Scientist: The target is Sp-CL4-like, a C-type isolectin from Syngnathinae.

Target sequence: MPSAVTIVLLMGALTVDSAFAQLGNNESLSADSGEHQTEYDKEELRTMCSNMELEECESDVDGIFRLNDISCVKVLTMEKDFANAEMVCQALGGDVVKVQNEEEHRKLLCMMLRLFPRRLHYWIGAERGADDGFHWSDGSGPVRFAPWSEGQPDRSNNDEHCVMMNFGTWGPWNDISCDAMASVACQMAM

Starting minibinder: QDRYDEYDEISDAMFEMLNSGKLGREEFKKLIRILIKAEDAMFNDDDDEFEELFEELREFIDKR

Here is the predicted structure of the unmutated complex.
Amino acid sequence: MPSAVTIVLLMGALTVDSAFAQLGNNESLSADSGEHQTEYDKEELRTMCSNMELEECESDVDGIFRLNDISCVKVLTMEKDFANAEMVCQALGGDVVKVQNEEEHRKLLCMMLRLFPRRLHYWIGAERGADDGFHWSDGSGPVRFAPWSEGQPDRSNNDEHCVMMNFGTWGPWNDISCDAMASVACQMAM
Amino acid sequence: QDRYDEYDEISDAMFEMLNSGKLGREEFKKLIRILIKAEDAMFNDDDDEFEELFEELREFIDKR
């Protein structure tokens, strides 16, 4: 797998931006529907993030932003398997990021877009347990908020015990082997 | 040499040393912060800061 850094060097396509040519009221309905939005195209994401204020947390490491009242996140591009991703985050005094609601999901997406303009796959700090349900790797209990990609999790392979974010597009989660490579986002209590 | 390739190479070396027991937990805590700052410098196009941080990492790895 090429590293996230290598992927940057291969960018070059220009796309026609059609955001101003939107038809109908779809944009306004999705903004306040109360249904959890799982997928974002890049223009939706750019618009959402331009209206979002990310609060930087005090640290000896730059680029750490508040996720909620009690925690902050550092988003990285380095790709690791899940075990090594856990080691990175534990060394920073935290765990691989967990996302408990749509507000946190949106903030995390904006942290990712702010760091890097192309979509990277990110580990989520969740693992499939013996009950076939997903649980937070920090031991805080079962996963209840999960913006799964359509048709996921489907356990098409018996060894898909880990969770990757941004599958197929920005936002959705997919279950995948813990030996896969994905970028790291760490959550620290503050 | 491509800066992104250099970053990936030293990152891989650090984790190999960690997983093999050649790098202690306290040393890893220090080095991972330097590695993260080097990543930030790379994305901010701060070549001087990246080279300084990368040399610190390389010297540590070469001595082990």
């Amino acid at each position: 797998m090429p590293s996230a850094v290598t992927i940057v060097l291969l960018m070059g396509a220009l796309t026609v931006d059609s955001a101003f040519a939107q038809l109908g009221n779809n944009e306004s309905l999705s903004a306040d529907s109360g249904e959890h939005q799982t997928e974002y195209d890049k223009e939706e994401l750019r618009t959402m993030c331009s209206n979002m204020e990310l609060e930087e947390c005090e640290s000896d490491v730059d680029g750490i932003f508040r996720l909620n009242d009690i925690s902050c996140v550092k988003v990285l591009t380095m790709e690791k398997d899940f075990a090594n991703a856990e080691m990175v985050c534990q060394a920073l005094g935290g765990d691989v990021v967990k996302v408990q609601n749509e507000e946190e999901h949106r903030k995390l997406l904006c942290m990712m877009l702010r760091l890097f303009p192309r979509r990277l796959h990110y580990w989520i700090g969740a693992e499939r347990g013996a009950d076939d349900g997903f649980h937070w790797s920090d031991g805080s209990g079962p996963v209840r908020f999960a913006p799964w990609s359509e048709g996921q999790p489907d356990r098409s392979n018996n060894d898909e015990h880990c969770v990757m974010m941004n599958f197929g597009t920005w936002g959705p989660w997919n279950d995948i082997s813990c030996d896969a490579m994905a970028s790291v986002a760490c959550q620290m209590a503050m | 040499q491509d800066r992104y390739d250099e970053y990936d190479e030293i990152s891989d070396a650090m984790f190999e040393m960690l997983n093999s027991g050649k790098l202690g937990r306290e040393e890893f805590k220090k080095l991972i912060r330097i590695l993260i700052k080097a990543e930030d410098a790379m994305f901010n196009d701060d070549d001087d800061e990246f080279e300084e941080l990368f040399e610190e990492l390389r010297e540590f790895i070469d001595k082990r």

Colleague: Every structure and binding effect here is a computed prediction, and none is a measurement.

Scientist: The first round mutates the binder from Y to L at position 7 and I to H at position 32. Should I worry about binding?

Colleague: Yes, it is predicted to worsen sharply. Binder Y7, in the first helix, rests on target M78, and I32, in the second, on target V88. The mutant cannot be placed reliably, so its contacts are unknown. A polar histidine may suit that greasy patch poorly, but either mutation could be responsible. The starting design remains the baseline.

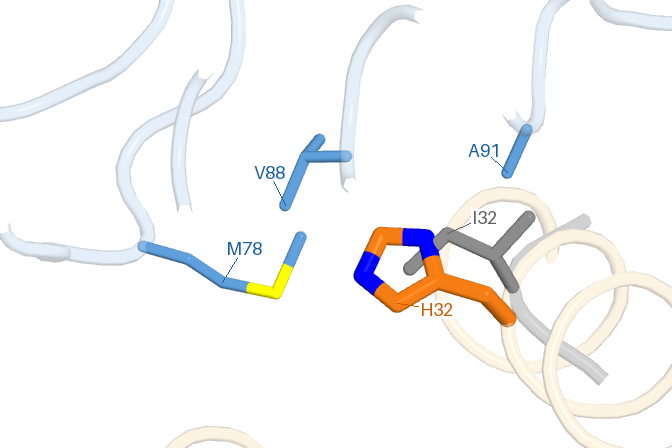
I to H at position 32 near target M78, V88 and A91, with the old side chain gray, the new one orange and target residues blue. Throughout, dashed lines are the polar contacts of just the one model drawn; a bond that most other predictions lack is treated as absent in the text.

Scientist: Would skipping Y to K at position 4, F to L at 15 and N to K at 19 mean missing a better binder?

Colleague: No, predicted binding declines, so the baseline stays. Binder position 4 trades target V5 for T77 and a salt bridge to E79. Positions 15 and 19 keep their partners and add target M87. Those gains don't explain a decline, though elsewhere binder R33 leaves target L92, and binder E39 loses its hydrogen bond to target M78's backbone.

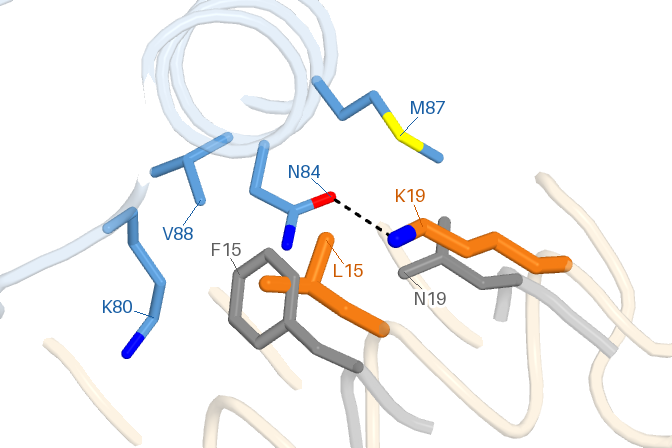
F to L at position 15 and N to K at 19, with target K80, N84, M87 and V88.

Scientist: Are N to V at position 19 and R to N at 33 expected to enhance affinity or reduce it?

Colleague: They are expected to reduce it greatly, and the pose shifts. Valine cannot replace N19's hydrogen bond to target N84. Binder R33 forms a salt bridge with target D60, bonds to A91's backbone and lies against L92, whereas the short, neutral asparagine only grazes L92. Both losses probably matter, and neither mutation is kept.

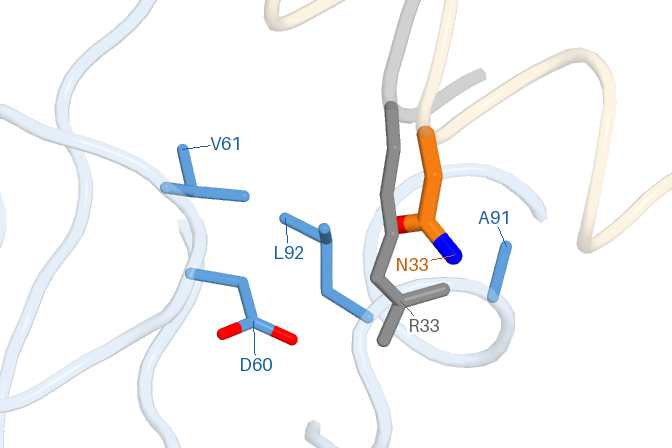
R to N at position 33, with target D60, V61, A91 and L92.

Scientist: Is the interaction likely to be reinforced by L to Q at position 35 and K to E at 37?

Colleague: No, it is predicted to be badly undermined, so both are discarded. Glutamine still meets target M78, but puts a polar group where leucine offered a hydrophobic one. Binder K37's hydrogen bond to target D60's backbone disappears, and glutamate may be repelled by that acidic residue. Binder N19 also loses target N84.

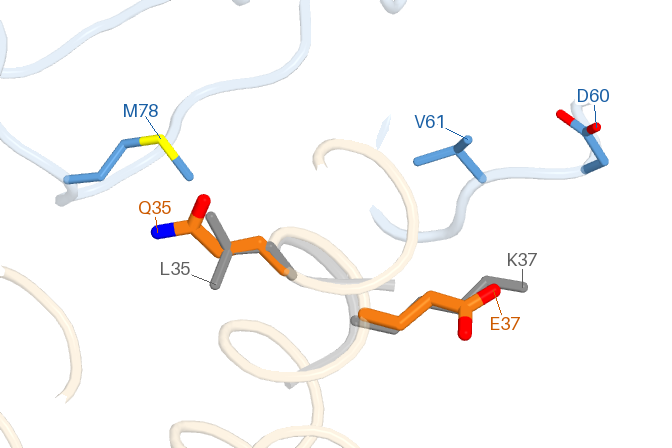
L to Q at position 35 and K to E at 37, with target D60, V61 and M78.

Scientist: Would I to F at position 32 and R to K at 33 be a step backward?

Colleague: Yes, modelled binding worsens, and the baseline holds. Phenylalanine keeps target V88 and reaches M78. Lysine preserves the salt bridge to target D60 and touches V61, but gives up A91 and L92. Binder L18, N19 and F28 also lose contacts, despite gains nearby. Charge alone may not replace arginine, or the larger ring may disturb the fit.

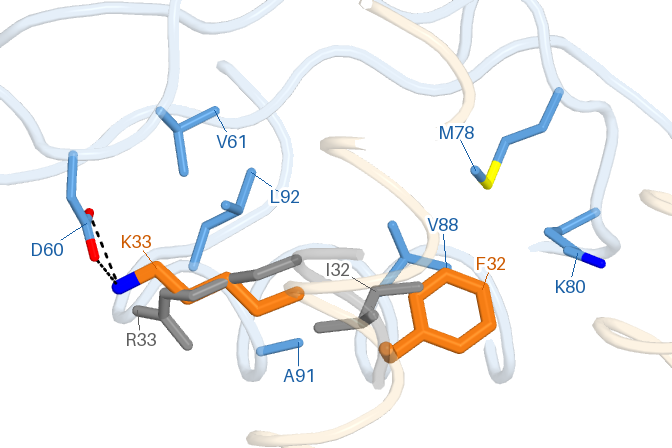
I to F at position 32 and R to K at 33, with target D60, V61, M78, V88, A91 and L92.

Scientist: Do I to V at position 32 and E to I at 39 favour binding or disfavour it?

Colleague: They disfavour it in the prediction and aren't kept. The smaller valine touches target A91 instead of V88. Binder E39 lies along a target loop at L76, hydrogen bonding to T77's side chain and the backbone of T77 and M78. Isoleucine has no polar side-chain atoms and only brushes that loop, which plausibly contributes to the decline.

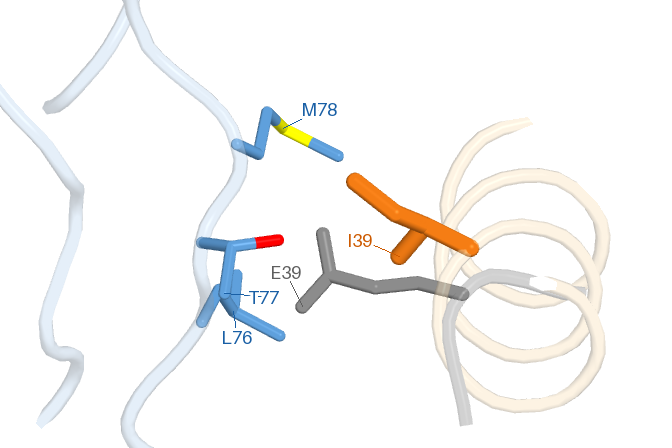
E to I at position 39, with target L76, T77 and M78.

Scientist: I'm worried that Y to L at position 4 and L to Q at 18 might wreck binding. Should I be?

Colleague: No, predicted binding is about the same, and the baseline stands. Leucine gives up the tyrosine's contact with target V5, while glutamine lies against target M87 as L18 does. Binder F15 also picks up M87. This suggests that the V5 contact is dispensable and that position 18 tolerates some polarity.

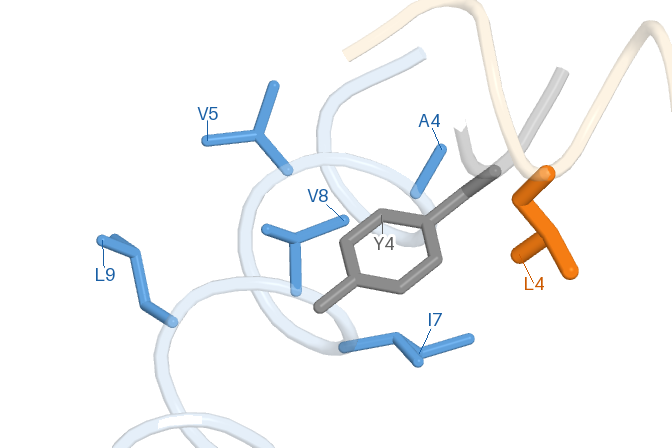
Y to L at position 4, with target A4, V5, I7, V8 and L9.

Scientist: I'm tempted to pass over Y to Q at position 4 and D to N at 8. Would I miss a better binder?

Colleague: Yes, this pair is predicted to bind better and becomes the baseline. Binder Y4's contact with target V5 and binder D8's hydrogen bond to target S3 both vanish, with no lasting replacements. The contacts don't explain the gain, though holding the target's N-terminal stretch seems unnecessary.

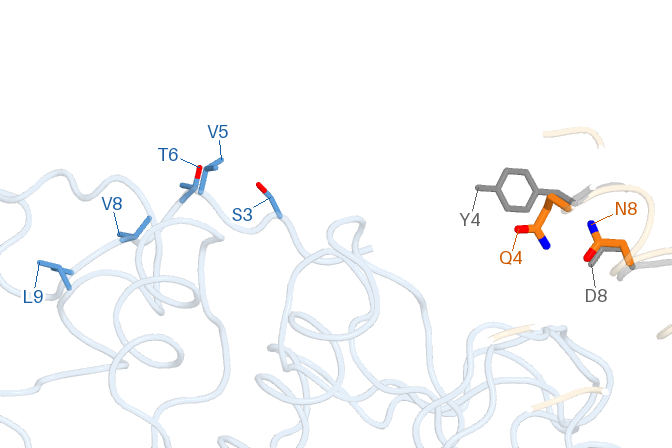
Y to Q at position 4 and D to N at 8, with target S3, V5, T6, V8 and L9.

Scientist: What is expected for affinity from Y to V at position 7, F to I at 15 and N to R at 19?

Colleague: It is expected to rise, and all three enter the baseline. Valine settles against target M78, which Y7 now hardly reaches. Isoleucine keeps target K80 and N84 and exchanges V88 for M87. Arginine retains the N84 hydrogen bond and extends over M87. Binder F28 loses target M87 and V88, but binder Q4 now bonds to target T77, and binder N8 to target E79's backbone. Smaller side chains at 7 and 15 may seat the first helix better, though no mutation is isolated.

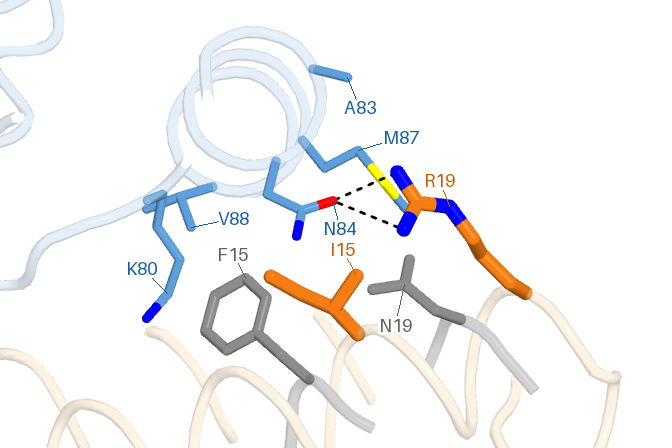
F to I at position 15 and N to R at 19, with target K80, A83, N84, M87 and V88.

Scientist: Are D to N at position 12 and K to R at 37 likely to reinforce the interaction?

Colleague: No, the prediction leaves it much as it is, so the baseline is unchanged. Binder D12's salt bridge with target K80 becomes a hydrogen bond, apparently an adequate substitute. Binder K37 has only a marginal contact with target D60 by now, so little seems lost when arginine finds no steady partner.

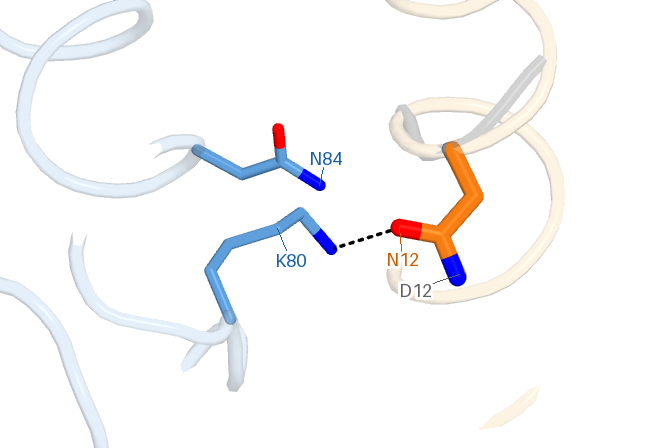
D to N at position 12, with target K80 and N84.

Scientist: Would L to W at position 18 and E to N at 39 set this binder back?

Colleague: Yes, predicted binding falls steeply, and neither stays. Tryptophan still rests on target M87. Asparagine bonds to target T77 but loses L76 and the backbone hydrogen bonds, perhaps because it is shorter and uncharged. Binder R33 also loses target A91 and L92, and the tryptophan's bulk could share the blame.

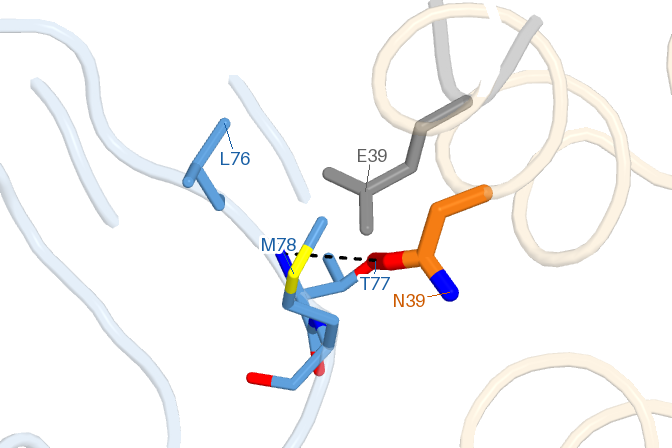
E to N at position 39, with target L76, T77 and M78.

Scientist: Is binding favoured or disfavoured by K to M at position 29 and E to W at 39?

Colleague: Strongly disfavoured in the model, so the baseline stays. Methionine touches target A91 just as lysine does. Tryptophan keeps a hydrogen bond to target T77 but drops those to the loop's backbone, and binder Q4 loses T77. A bond to T77 alone seems a poor substitute for glutamate's network.

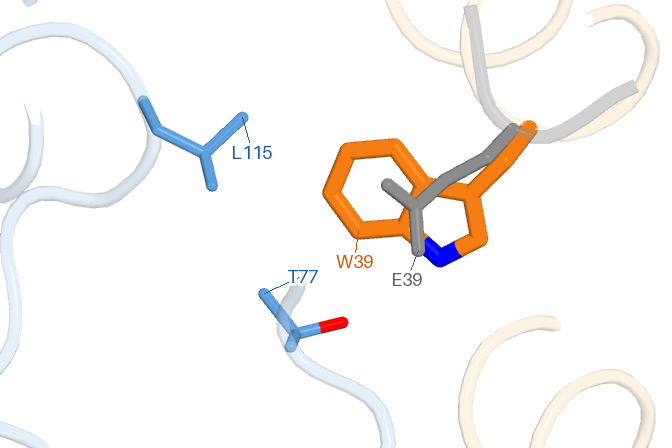
E to W at position 39, with target T77 and L115 and the old binder laid onto the new pose.

Scientist: Should I worry that R to Y at position 19 and E to L at 39 might wreck binding?

Colleague: Yes, it is predicted to be far weaker, and both are set aside. Tyrosine preserves the contacts with target N84 and M87, but leucine only skims the loop from L76 to M78. Binder V7 also loses target M78. Every replacement of E39 sheds its backbone hydrogen bonds and fares worse, though always alongside another mutation.

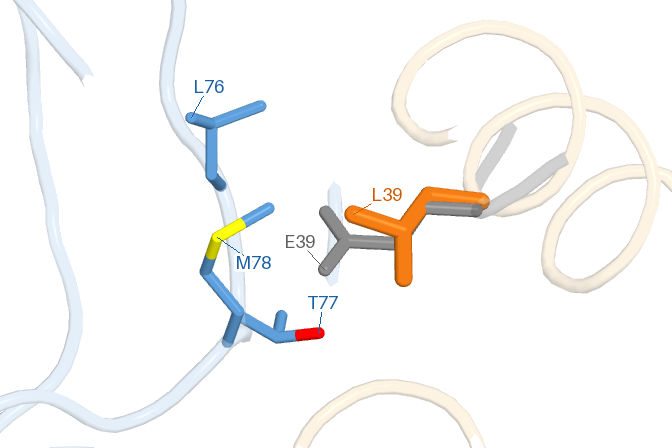
E to L at position 39, with target L76, T77 and M78.

Scientist: If I leave out I to V at position 15, R to W at 19 and F to Y at 28, do I miss a better binder?

Colleague: No, predicted binding drops heavily, and the baseline holds. Valine keeps target K80 but no longer reaches N84 or M87. Tryptophan retains arginine's partners, N84 and M87, and tyrosine stays on target A91. Thinner packing at 15 or a bulky ring at 19 may be the problem.

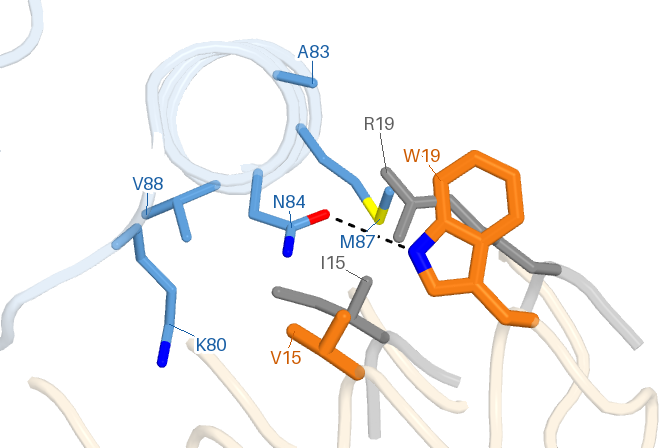
I to V at position 15 and R to W at 19, with target K80, A83, N84, M87 and V88.

Scientist: Are F to Y at position 28 and F to N at 43 expected to raise affinity or lower it?

Colleague: They are expected to raise it, and both join the baseline. Tyrosine keeps target A91, adds packing on M87 and bonds to M87's backbone, presumably through its hydroxyl. It lacks that bond in the previous round, so its value may depend on its neighbours. Asparagine exchanges F43's packing on target T77, L115 and F116 for a hydrogen bond to T77. Either mutation could account for the gain.

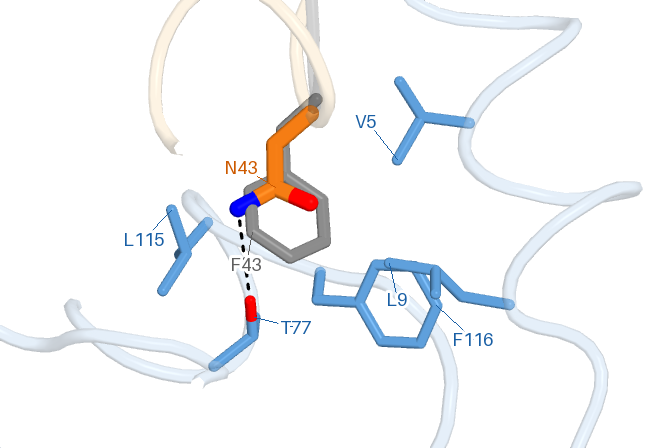
F to N at position 43, with target V5, L9, T77, L115 and F116 and the old binder laid onto the new pose.

Scientist: Is the interaction likely to be strengthened by E to L at position 6 and L to T at 18?

Colleague: No, it is predicted to stay about level, so neither is adopted. Binder position 6 makes no consistent contact either way. Threonine keeps target M87, again suggesting tolerance at 18, and binder Y28 adds a bond to target V88's backbone without evident benefit.

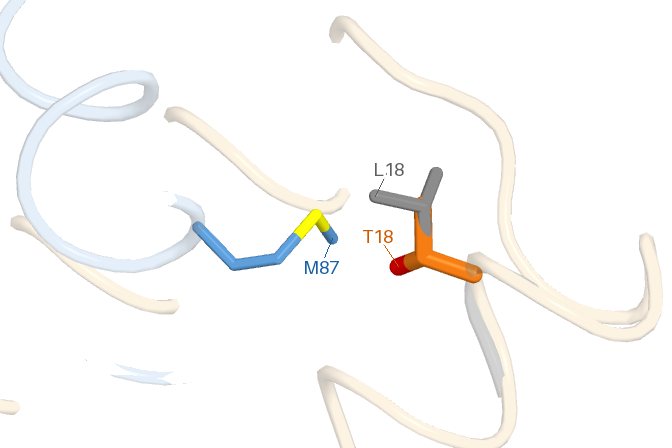
L to T at position 18, with target M87.

Scientist: Which design comes out best?

Colleague: The one carrying Q4, V7, N8, I15, R19, Y28 and N43. It is predicted to bind far better than the start, with a confidently modelled interface.

Its sequence is: QDRQDEVNEISDAMIEMLRSGKLGREEYKKLIRILIKAEDAMNNDDDDEFEELFEELREFIDKR

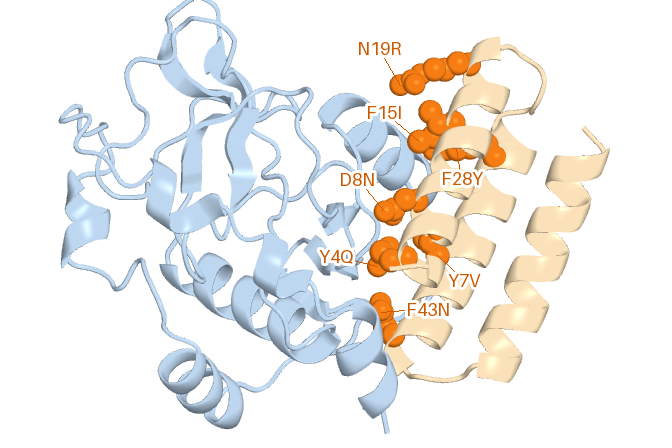
The final complex, with the target pale blue, the binder pale orange and side chains that differ from the start as orange spheres.

Scientist: What does this target want from a binder?

Colleague: With the caution that mutations came in groups, the predictions favour glutamate at binder position 39, bonding to the backbone of target T77 and M78, and arginine at 33, spanning target D60, A91 and L92. They favour aliphatic binder residues V7, I15, I32, L35 and I36 over the target surface formed by L76, M78, M87, A91 and L92.

Around that patch they favour hydrogen bonds: binder Q4 and N43 to target T77, N8 to E79, R19 to N84 and Y28 to M87. Binder S11 and D12 hold target K80, and binder D40 pairs with target K74, though S11 and D40 are never varied. Binder positions 6, 12 and 18 appear to allow modest changes.

The predictions argue against replacing E39, R33 or I32, shrinking I15, putting valine or a large ring at 19, and combining a polar residue at 35 with an acid at 37.